Antibody variants against a DUF177 domain-containing protein

The target was a DUF177 domain-containing protein from Campylobacterota.

Target sequence: MKIVFDKIGSTAKPFELEVRGIQMAGILQKSGYHRVLLDANVYGQLELDCDRCGVTYTSPADYALKLTLSDMFSEDKDDLDIIEFLDGVIDLTYILESEINALKESYHYCSKCDDSDEDFEIEY

Starting antibody Fv, with its heavy chain (HC) and light chain (LC) each numbered sequentially: VH: EVTLKESGPALVKPTQTLTLTCTFSGFSLSASVGAVGWIRQPPGKALEWLANIYGSDFKRYNPSLKNRLTISKDTSKNQVVLTMTNMDPVDTATYYCARIYFLAFAVWGQGTMVTVSS VL: DIQMTQSPSSLSASVGDRVTITCLASEDIRGMLAWYQQKPGKAPKLLIYAASKLQSGVPSRFSGSGSGTDYTLTISSLQPEDFATYYCQQGYIKSVTFGGGTKVEIK

Structure prediction before any mutation:
Amino acid sequence: MKIVFDKIGSTAKPFELEVRGIQMAGILQKSGYHRVLLDANVYGQLELDCDRCGVTYTSPADYALKLTLSDMFSEDKDDLDIIEFLDGVIDLTYILESEINALKESYHYCSKCDDSDEDFEIEY
Amino acid sequence: EVTLKESGPALVKPTQTLTLTCTFSGFSLSASVGAVGWIRQPPGKALEWLANIYGSDFKRYNPSLKNRLTISKDTSKNQVVLTMTNMDPVDTATYYCARIYFLAFAVWGQGTMVTVSS
Amino acid sequence: DIQMTQSPSSLSASVGDRVTITCLASEDIRGMLAWYQQKPGKAPKLLIYAASKLQSGVPSRFSGSGSGTDYTLTISSLQPEDFATYYCQQGYIKSVTFGGGTKVEIK
């Protein structure tokens, strides 16, 4: 799902889409000079493979997502909160796919395999 | 055109389990965006949300009722089923199913009245 | 759990009046608010979603506004068919809650 950046004004524009059983529903709204706010819920059943036994299982996702979108390059230290679409077209499918991939990238254990509190990702 | 219709018993005794079926047409839960929810309304009172089910089988429950509610779907029959345990006279209400779109209840069934009494 | 406080609980108005109904959320619901109309013995009907978007087939005299915690439904010129009970609803995160309703009565 793609939306032209310049078509988003001060009135909230609702959207809803689904990728691989995960839904994202919310609004797009102009929030400043070359800035659009995405404010949405991400929810559904995430299909995971257990990192210990390989069994496929599902885990619920249900969280708020708030992002600033821009059609201009920004080099500054708020870059984790800003997604740039320099061609002036917001790709909501890309955003949701990126969220799904991020949710899958940590170690995941099914209920049978999940019995330890020492297995965690350490920055470094 | 999207339509929904509730079916189930009109009278339930205290402590019994209520089972309600929502039969819908004009959309599918197997491959589409959206969901079906259940809402009730006691006579002369406000609306109260009960539960939602999504095409992914994701489910949300009213936290004050979650221990009494189970929601499920049968996508081949275009049906959603709500089960509510341990019914009490305060649960006397009209029960609605509705299609969810943009986090709102866009299309409603006509409702079914359930009376809980001895 | 997000609570919705709707006011007034009832009002009396004449045909042609401007009517304003307010809904306060206990926390920021980020514009994820809907308005419904319900006539006696009938199911609710969606009027407004996403705080300000008019549902298809709803007359333009209905409008919604607000952000954050404060939301308003406005009927610009009340018609005979608008005498009903109105509800707000949030569906932001985890749960869905309705306001207590506003009954709009003749005169």

All structures and binding effects described here were computed, and none was measured.

The first mutant combined HC phenylalanine 102 to asparagine with LC serine 52 to aspartate, and was predicted to have lower affinity than the template, meaning the best design so far, here the starting one. It lost an aromatic ring from CDR-H3 and gained a negative charge in CDR-L2. Neither antibody could be placed reliably on the target, and the effects of the two replacements could not be separated.

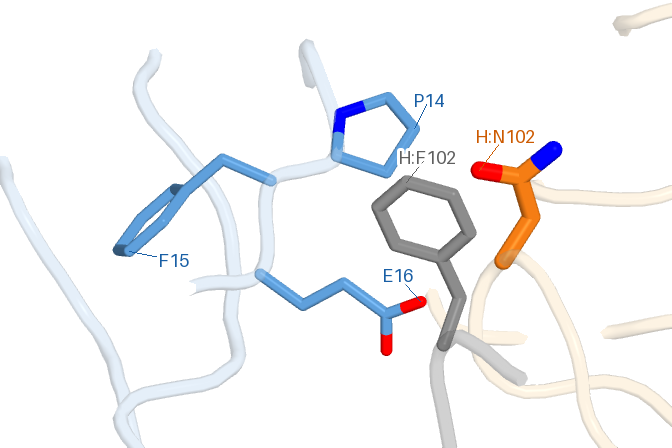
HC phenylalanine 102 to asparagine, with the old side chain in gray, the new one in orange, and target Pro14, Phe15 and Glu16 in blue. The close-ups each come from a single predicted structure, whose polar contacts are dashed; some don't hold up in repeat predictions, and the text doesn't count them.

Changing HC phenylalanine 58 to aspartate left the antibody a weaker predicted binder. A large hydrophobic side chain in CDR-H2 became a short, charged one. Losing nonpolar surface may have mattered, but there were no dependable contacts to confirm this.

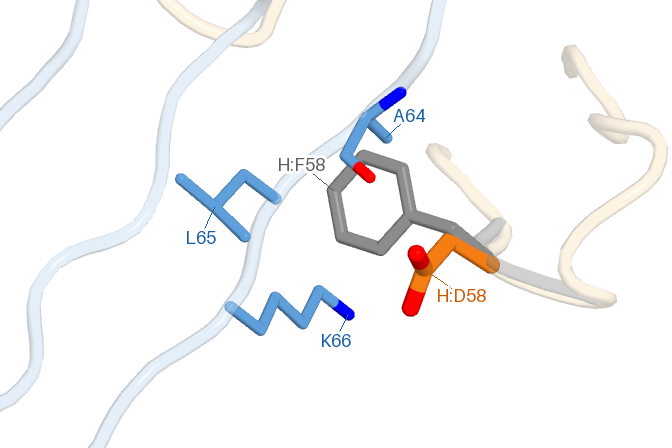
HC phenylalanine 58 to aspartate, with the template laid onto the mutant's pose near target Ala64, Leu65 and Lys66.

For HC tyrosine 54 to proline together with LC serine 52 to threonine, the affinity prediction was a decline from the template. Proline removed an aromatic ring and constrained the CDR-H2 backbone, while threonine added only a methyl group to CDR-L2. Proline was the more drastic change chemically, but the binding geometry remained uncertain and either could have been responsible.

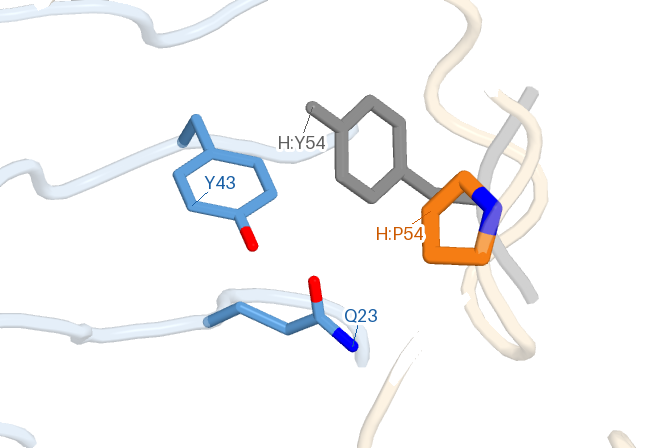
HC tyrosine 54 to proline, shown with target Gln23 and Tyr43.

The HC serine 32 to tyrosine mutant performed worse than the template in the calculations. It put a bulky ring at a small polar position in CDR-H1. Crowding was one possible cause, though the modelled complexes were too uncertain to show it.

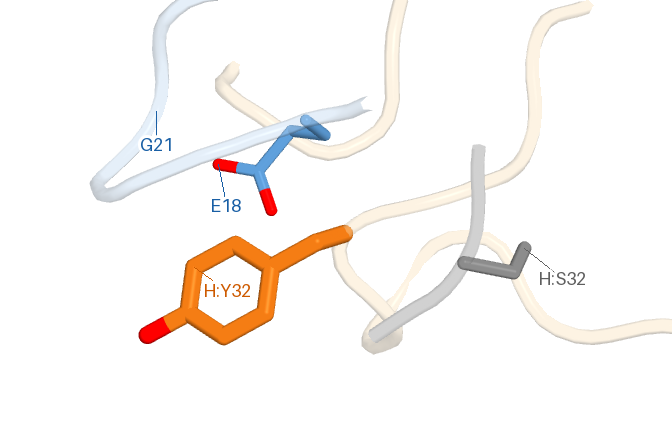
HC serine 32 to tyrosine, shown with target Glu18 and Gly21.

According to the model, HC glycine 34 to asparagine decreased binding. Glycine allows backbone conformations that other residues adopt less easily, and CDR-H1 may have needed that freedom. Again, no trustworthy contacts were available to explain the result.

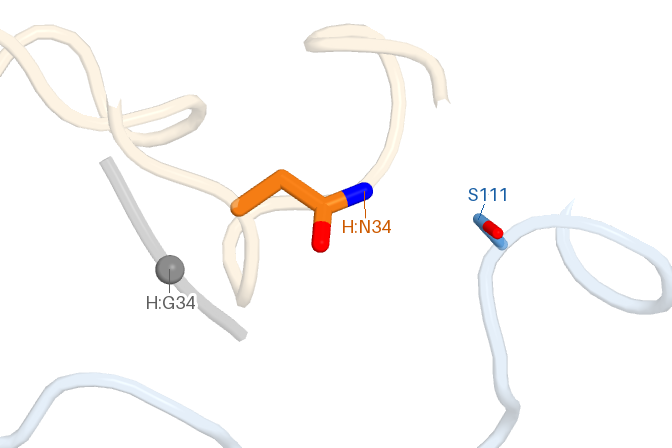
HC glycine 34 to asparagine, with the template laid onto the mutant's pose near target Ser111.

HC valine 33 to alanine was predicted to leave affinity about the same. Trimming this CDR-H1 side chain kept it nonpolar, and the antibody's position on the target stayed unresolved. The starting design remained the template.

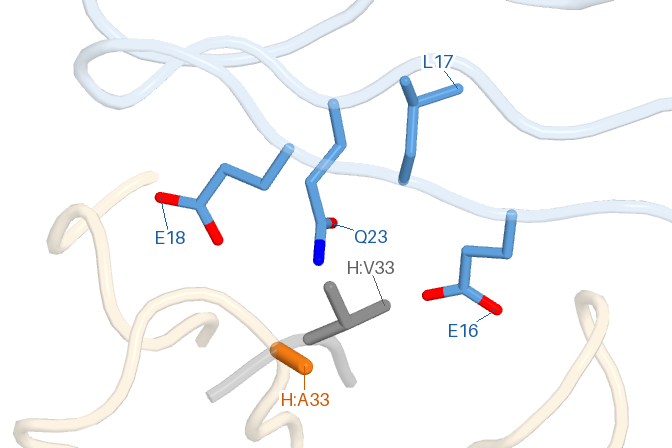
HC valine 33 to alanine, shown with target Glu16, Leu17, Glu18 and Gln23.

Introducing HC glycine 55 to serine along with LC lysine 53 to threonine made the antibody a far stronger predicted binder. The complex now had a well-defined arrangement, in which LC Thr53 in CDR-L2 rested against target Pro14, while HC Ser55 in CDR-H2 made no consistent contact with the target. A short threonine may have suited the nonpolar proline ring better than a long, charged lysine, and serine may have helped indirectly by steadying its loop. Neither replacement was tested alone, so neither could claim the gain. Both were carried into the new template.

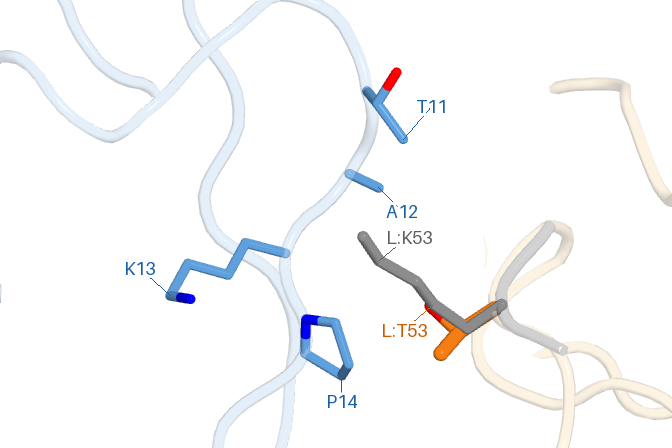
LC lysine 53 to threonine, shown with target Thr11, Ala12, Lys13 and Pro14.

With HC phenylalanine 58 to glutamine, predicted affinity fell far below that of the new template. The phenylalanine had lain against target Tyr43, Gly44, Gln45, Pro60 and Asp62, spanning two strands, and without it the antibody could no longer be placed reliably. Together with the earlier aspartate result, this suggested that the site needed a broad hydrophobic face that neither polar side chain could supply.

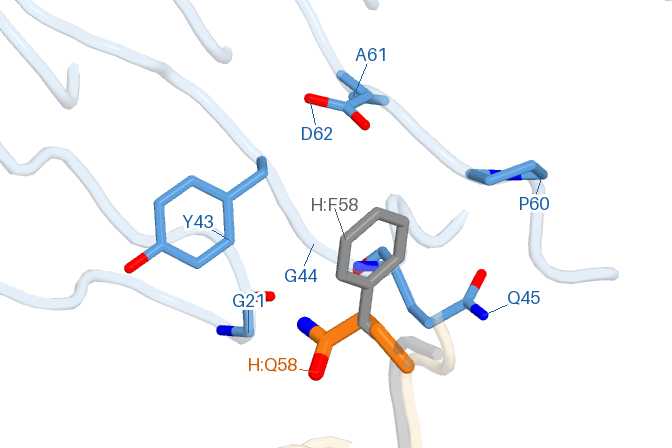
HC phenylalanine 58 to glutamine, laid onto the template's pose near target Tyr43, Gly44, Gln45, Pro60 and Asp62.

The HC serine 56 to glutamate mutant fared far worse than the template in the predictions. This CDR-H2 serine had sat against Gly21 in a target loop, whereas the mutant had no well-defined binding position. Contact with glycine means a close approach to the backbone, so there was probably little room for a longer, charged side chain.

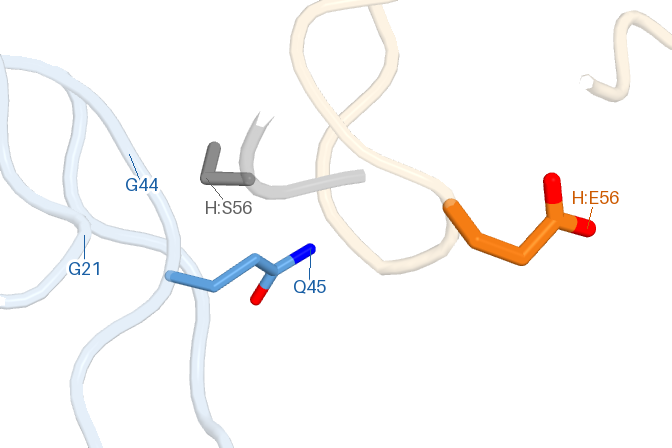
HC serine 56 to glutamate, laid onto the template's pose near target Gly21, Gly44 and Gln45.

In the model, HC aspartate 57 to tyrosine combined with HC tyrosine 101 to lysine decreased binding. Locally, both looked useful. In CDR-H2, Asp57 had only grazed target Gln45, and Tyr57 packed against it. In CDR-H3, Tyr101 had scarcely reached target Glu16, and Lys101 lay against it and formed a salt bridge. Elsewhere, however, HC Val33 lost its contacts with target Glu16 and Leu17, and HC Ser56 lost its contact with target Gly21. Those losses may have outweighed the gains, and neither replacement was kept.

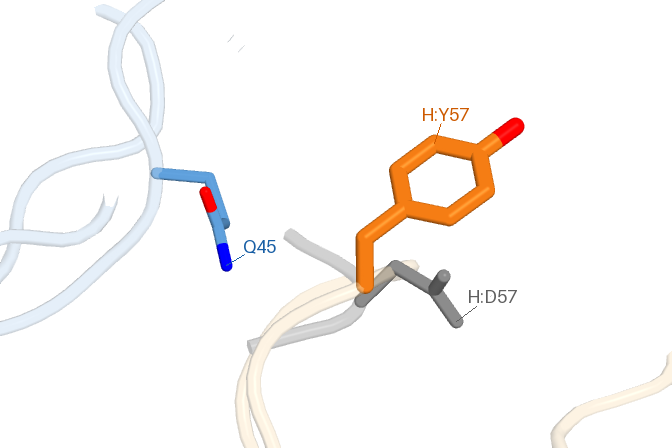
HC aspartate 57 to tyrosine in the double mutant, shown with target Gln45.

HC aspartate 57 to tyrosine alone was predicted to reduce affinity greatly relative to the template. The aspartate's light contact with target Gln45 gave way to a complex too uncertain to interpret, so the contacts did not explain the size of the loss. The comparison with the preceding mutant was more informative: it implied that Tyr57 had been the harmful replacement and that HC Lys101 had partly compensated.

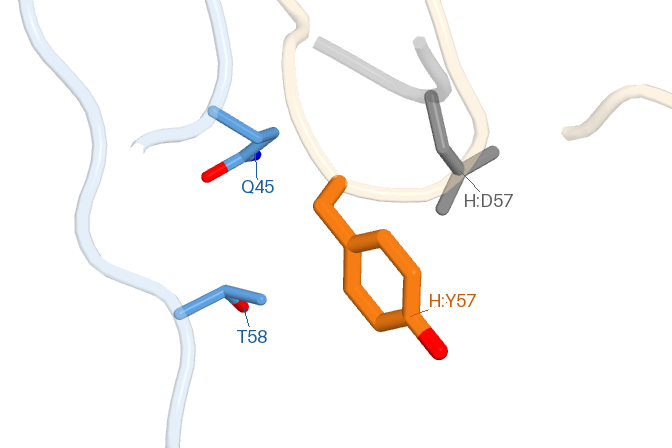
HC aspartate 57 to tyrosine alone, laid onto the template's pose near target Gln45 and Thr58.

Changing LC isoleucine 93 to arginine gave a weaker predicted binder. The CDR-L3 isoleucine had packed along target Asp62, Tyr63 and Ala64, whereas arginine only brushed target Asn41 and Ala64. LC Met32 also traded its contact with target Ala40 for one with Gly26, and LC Lys94 gained a salt bridge to target Glu121. That bridge apparently could not make up for losing a compact hydrophobic side chain against the strand, and the template stayed unchanged.

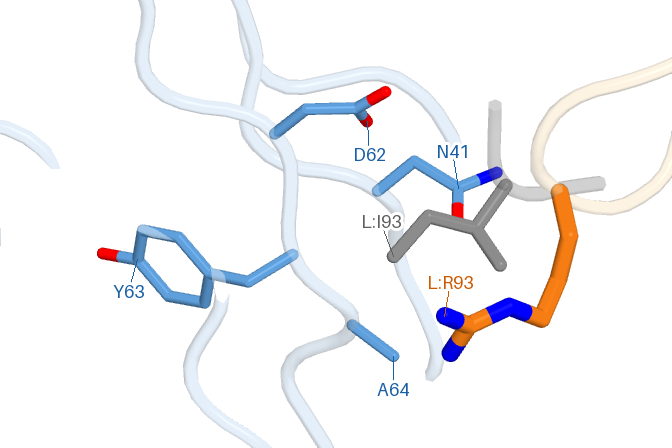
LC isoleucine 93 to arginine, shown with target Asn41, Asp62, Tyr63 and Ala64.

For LC alanine 50 to methionine, the affinity prediction was an improvement over the template. The CDR-L2 alanine had reached only target Pro14, while methionine kept that contact and extended to target Gly26 and Ile27. Its long, flexible, nonpolar side chain probably filled space that alanine had left open. In addition, LC Ile93 gained a contact with target Asn41, and LC Lys94 a backbone hydrogen bond to target Asp62. This mutant became the template.

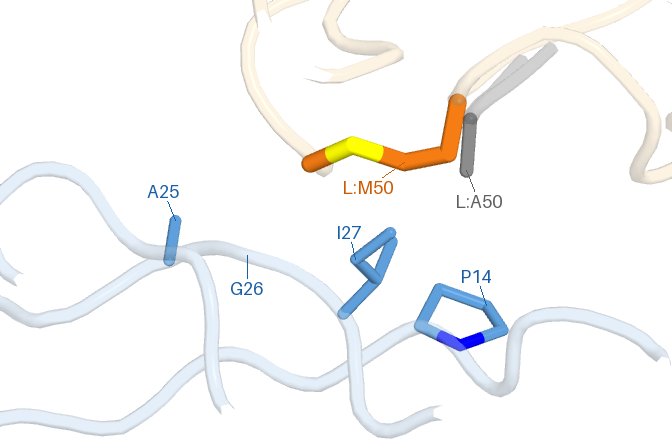
LC alanine 50 to methionine, shown with target Pro14, Ala25, Gly26 and Ile27.

The HC leucine 103 to aspartate mutant was computed to bind less well than that template. The CDR-H3 leucine had packed against target Ala25 and Tyr43. Aspartate still touched Tyr43 and formed hydrogen bonds to it and to target Asn41, but lost Ala25. LC Met32 and Lys94 gained contacts with target Gly26 and Glu121, respectively, and LC Gly91 gained a backbone hydrogen bond to target Asn41. Stripping water from a carboxylate is costly, and in this partly nonpolar spot the new bonds probably did not repay that cost. Leucine was retained.

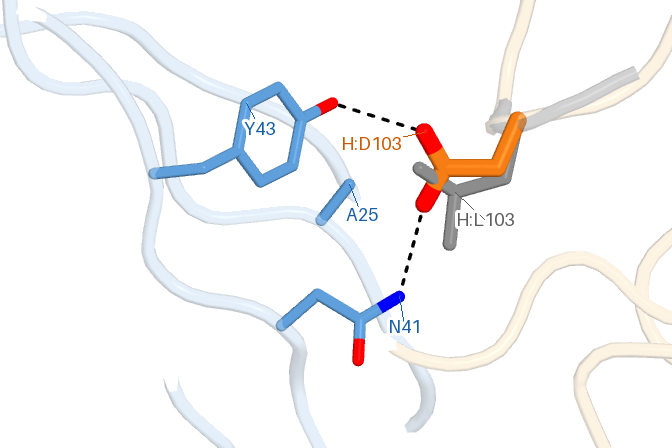
HC leucine 103 to aspartate, shown with target Ala25, Asn41 and Tyr43.

According to the model, HC tyrosine 101 to arginine increased binding. Where tyrosine had made only marginal contact with target Glu16, arginine lay against it and formed a salt bridge. Lysine had formed the same bridge earlier, and this single replacement supported the inference that a long, positive side chain suited the position. Arginine was carried forward.

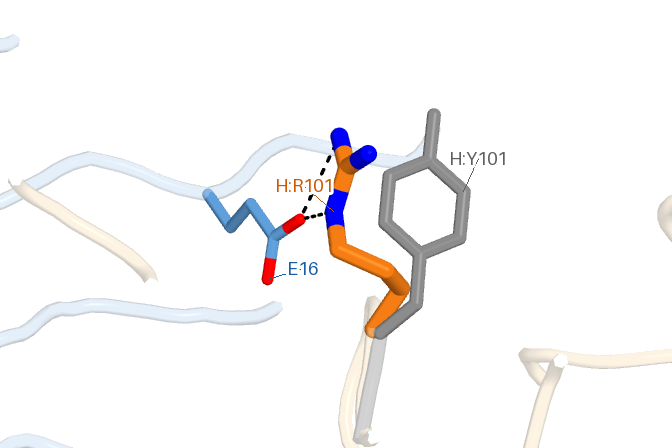
HC tyrosine 101 to arginine, shown with target Glu16.

The best design overall carried HC glycine 55 to serine, HC tyrosine 101 to arginine, LC alanine 50 to methionine and LC lysine 53 to threonine. It was predicted to bind far better than the starting antibody, and its interface was modelled with confidence.

Final sequence: VH: EVTLKESGPALVKPTQTLTLTCTFSGFSLSASVGAVGWIRQPPGKALEWLANIYSSDFKRYNPSLKNRLTISKDTSKNQVVLTMTNMDPVDTATYYCARIRFLAFAVWGQGTMVTVSS VL: DIQMTQSPSSLSASVGDRVTITCLASEDIRGMLAWYQQKPGKAPKLLIYMASTLQSGVPSRFSGSGSGTDYTLTISSLQPEDFATYYCQQGYIKSVTFGGGTKVEIK

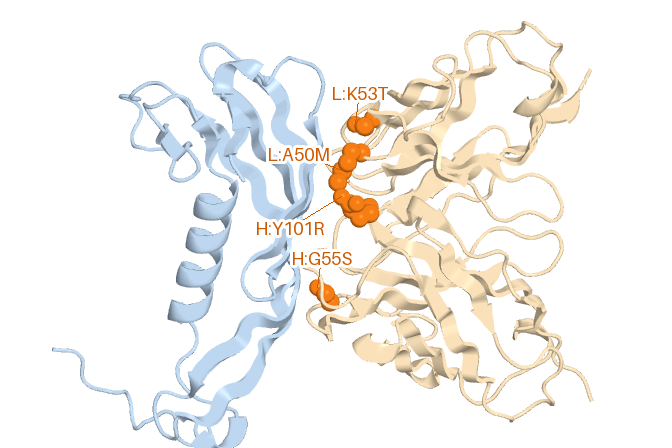
The whole final complex, with the target in pale blue, the antibody in pale orange, and the side chains that differ from the start as orange spheres.

Taken together, the predictions favored hydrophobic packing across the target's strands. They preferred an aromatic ring at HC 58 over target Tyr43 to Gln45, Pro60 and Asp62, leucine at HC 103 against target Ala25 and Tyr43, and isoleucine at LC 93 against target Asn41, Tyr63 and Ala64. Around target Pro14 they favored a long nonpolar side chain at LC 50, along with LC Thr53, whose benefit was seen only in combination with HC Ser55. In the final model, HC Phe102 covered target Pro14 to Glu16 and HC Tyr54 met target Tyr43, although neither was tested alone.

The favored design also matched acidic target residues with positive side chains: HC Arg101 with Glu16, HC Arg60 with Asp62, and LC Arg30 with Asp39. Only the first pairing was probed by replacement. Backbone hydrogen bonds from LC Gly91 and Tyr92 to target Asn41, and from LC Lys94 to target Asp62, anchored CDR-L3.

Finally, the predictions favored keeping small residues at HC 32, 34 and 56 and avoiding tyrosine at HC 57. They argued against trading well-packed hydrophobic side chains for polar or charged ones, even when the trade brought new hydrogen bonds or a salt bridge.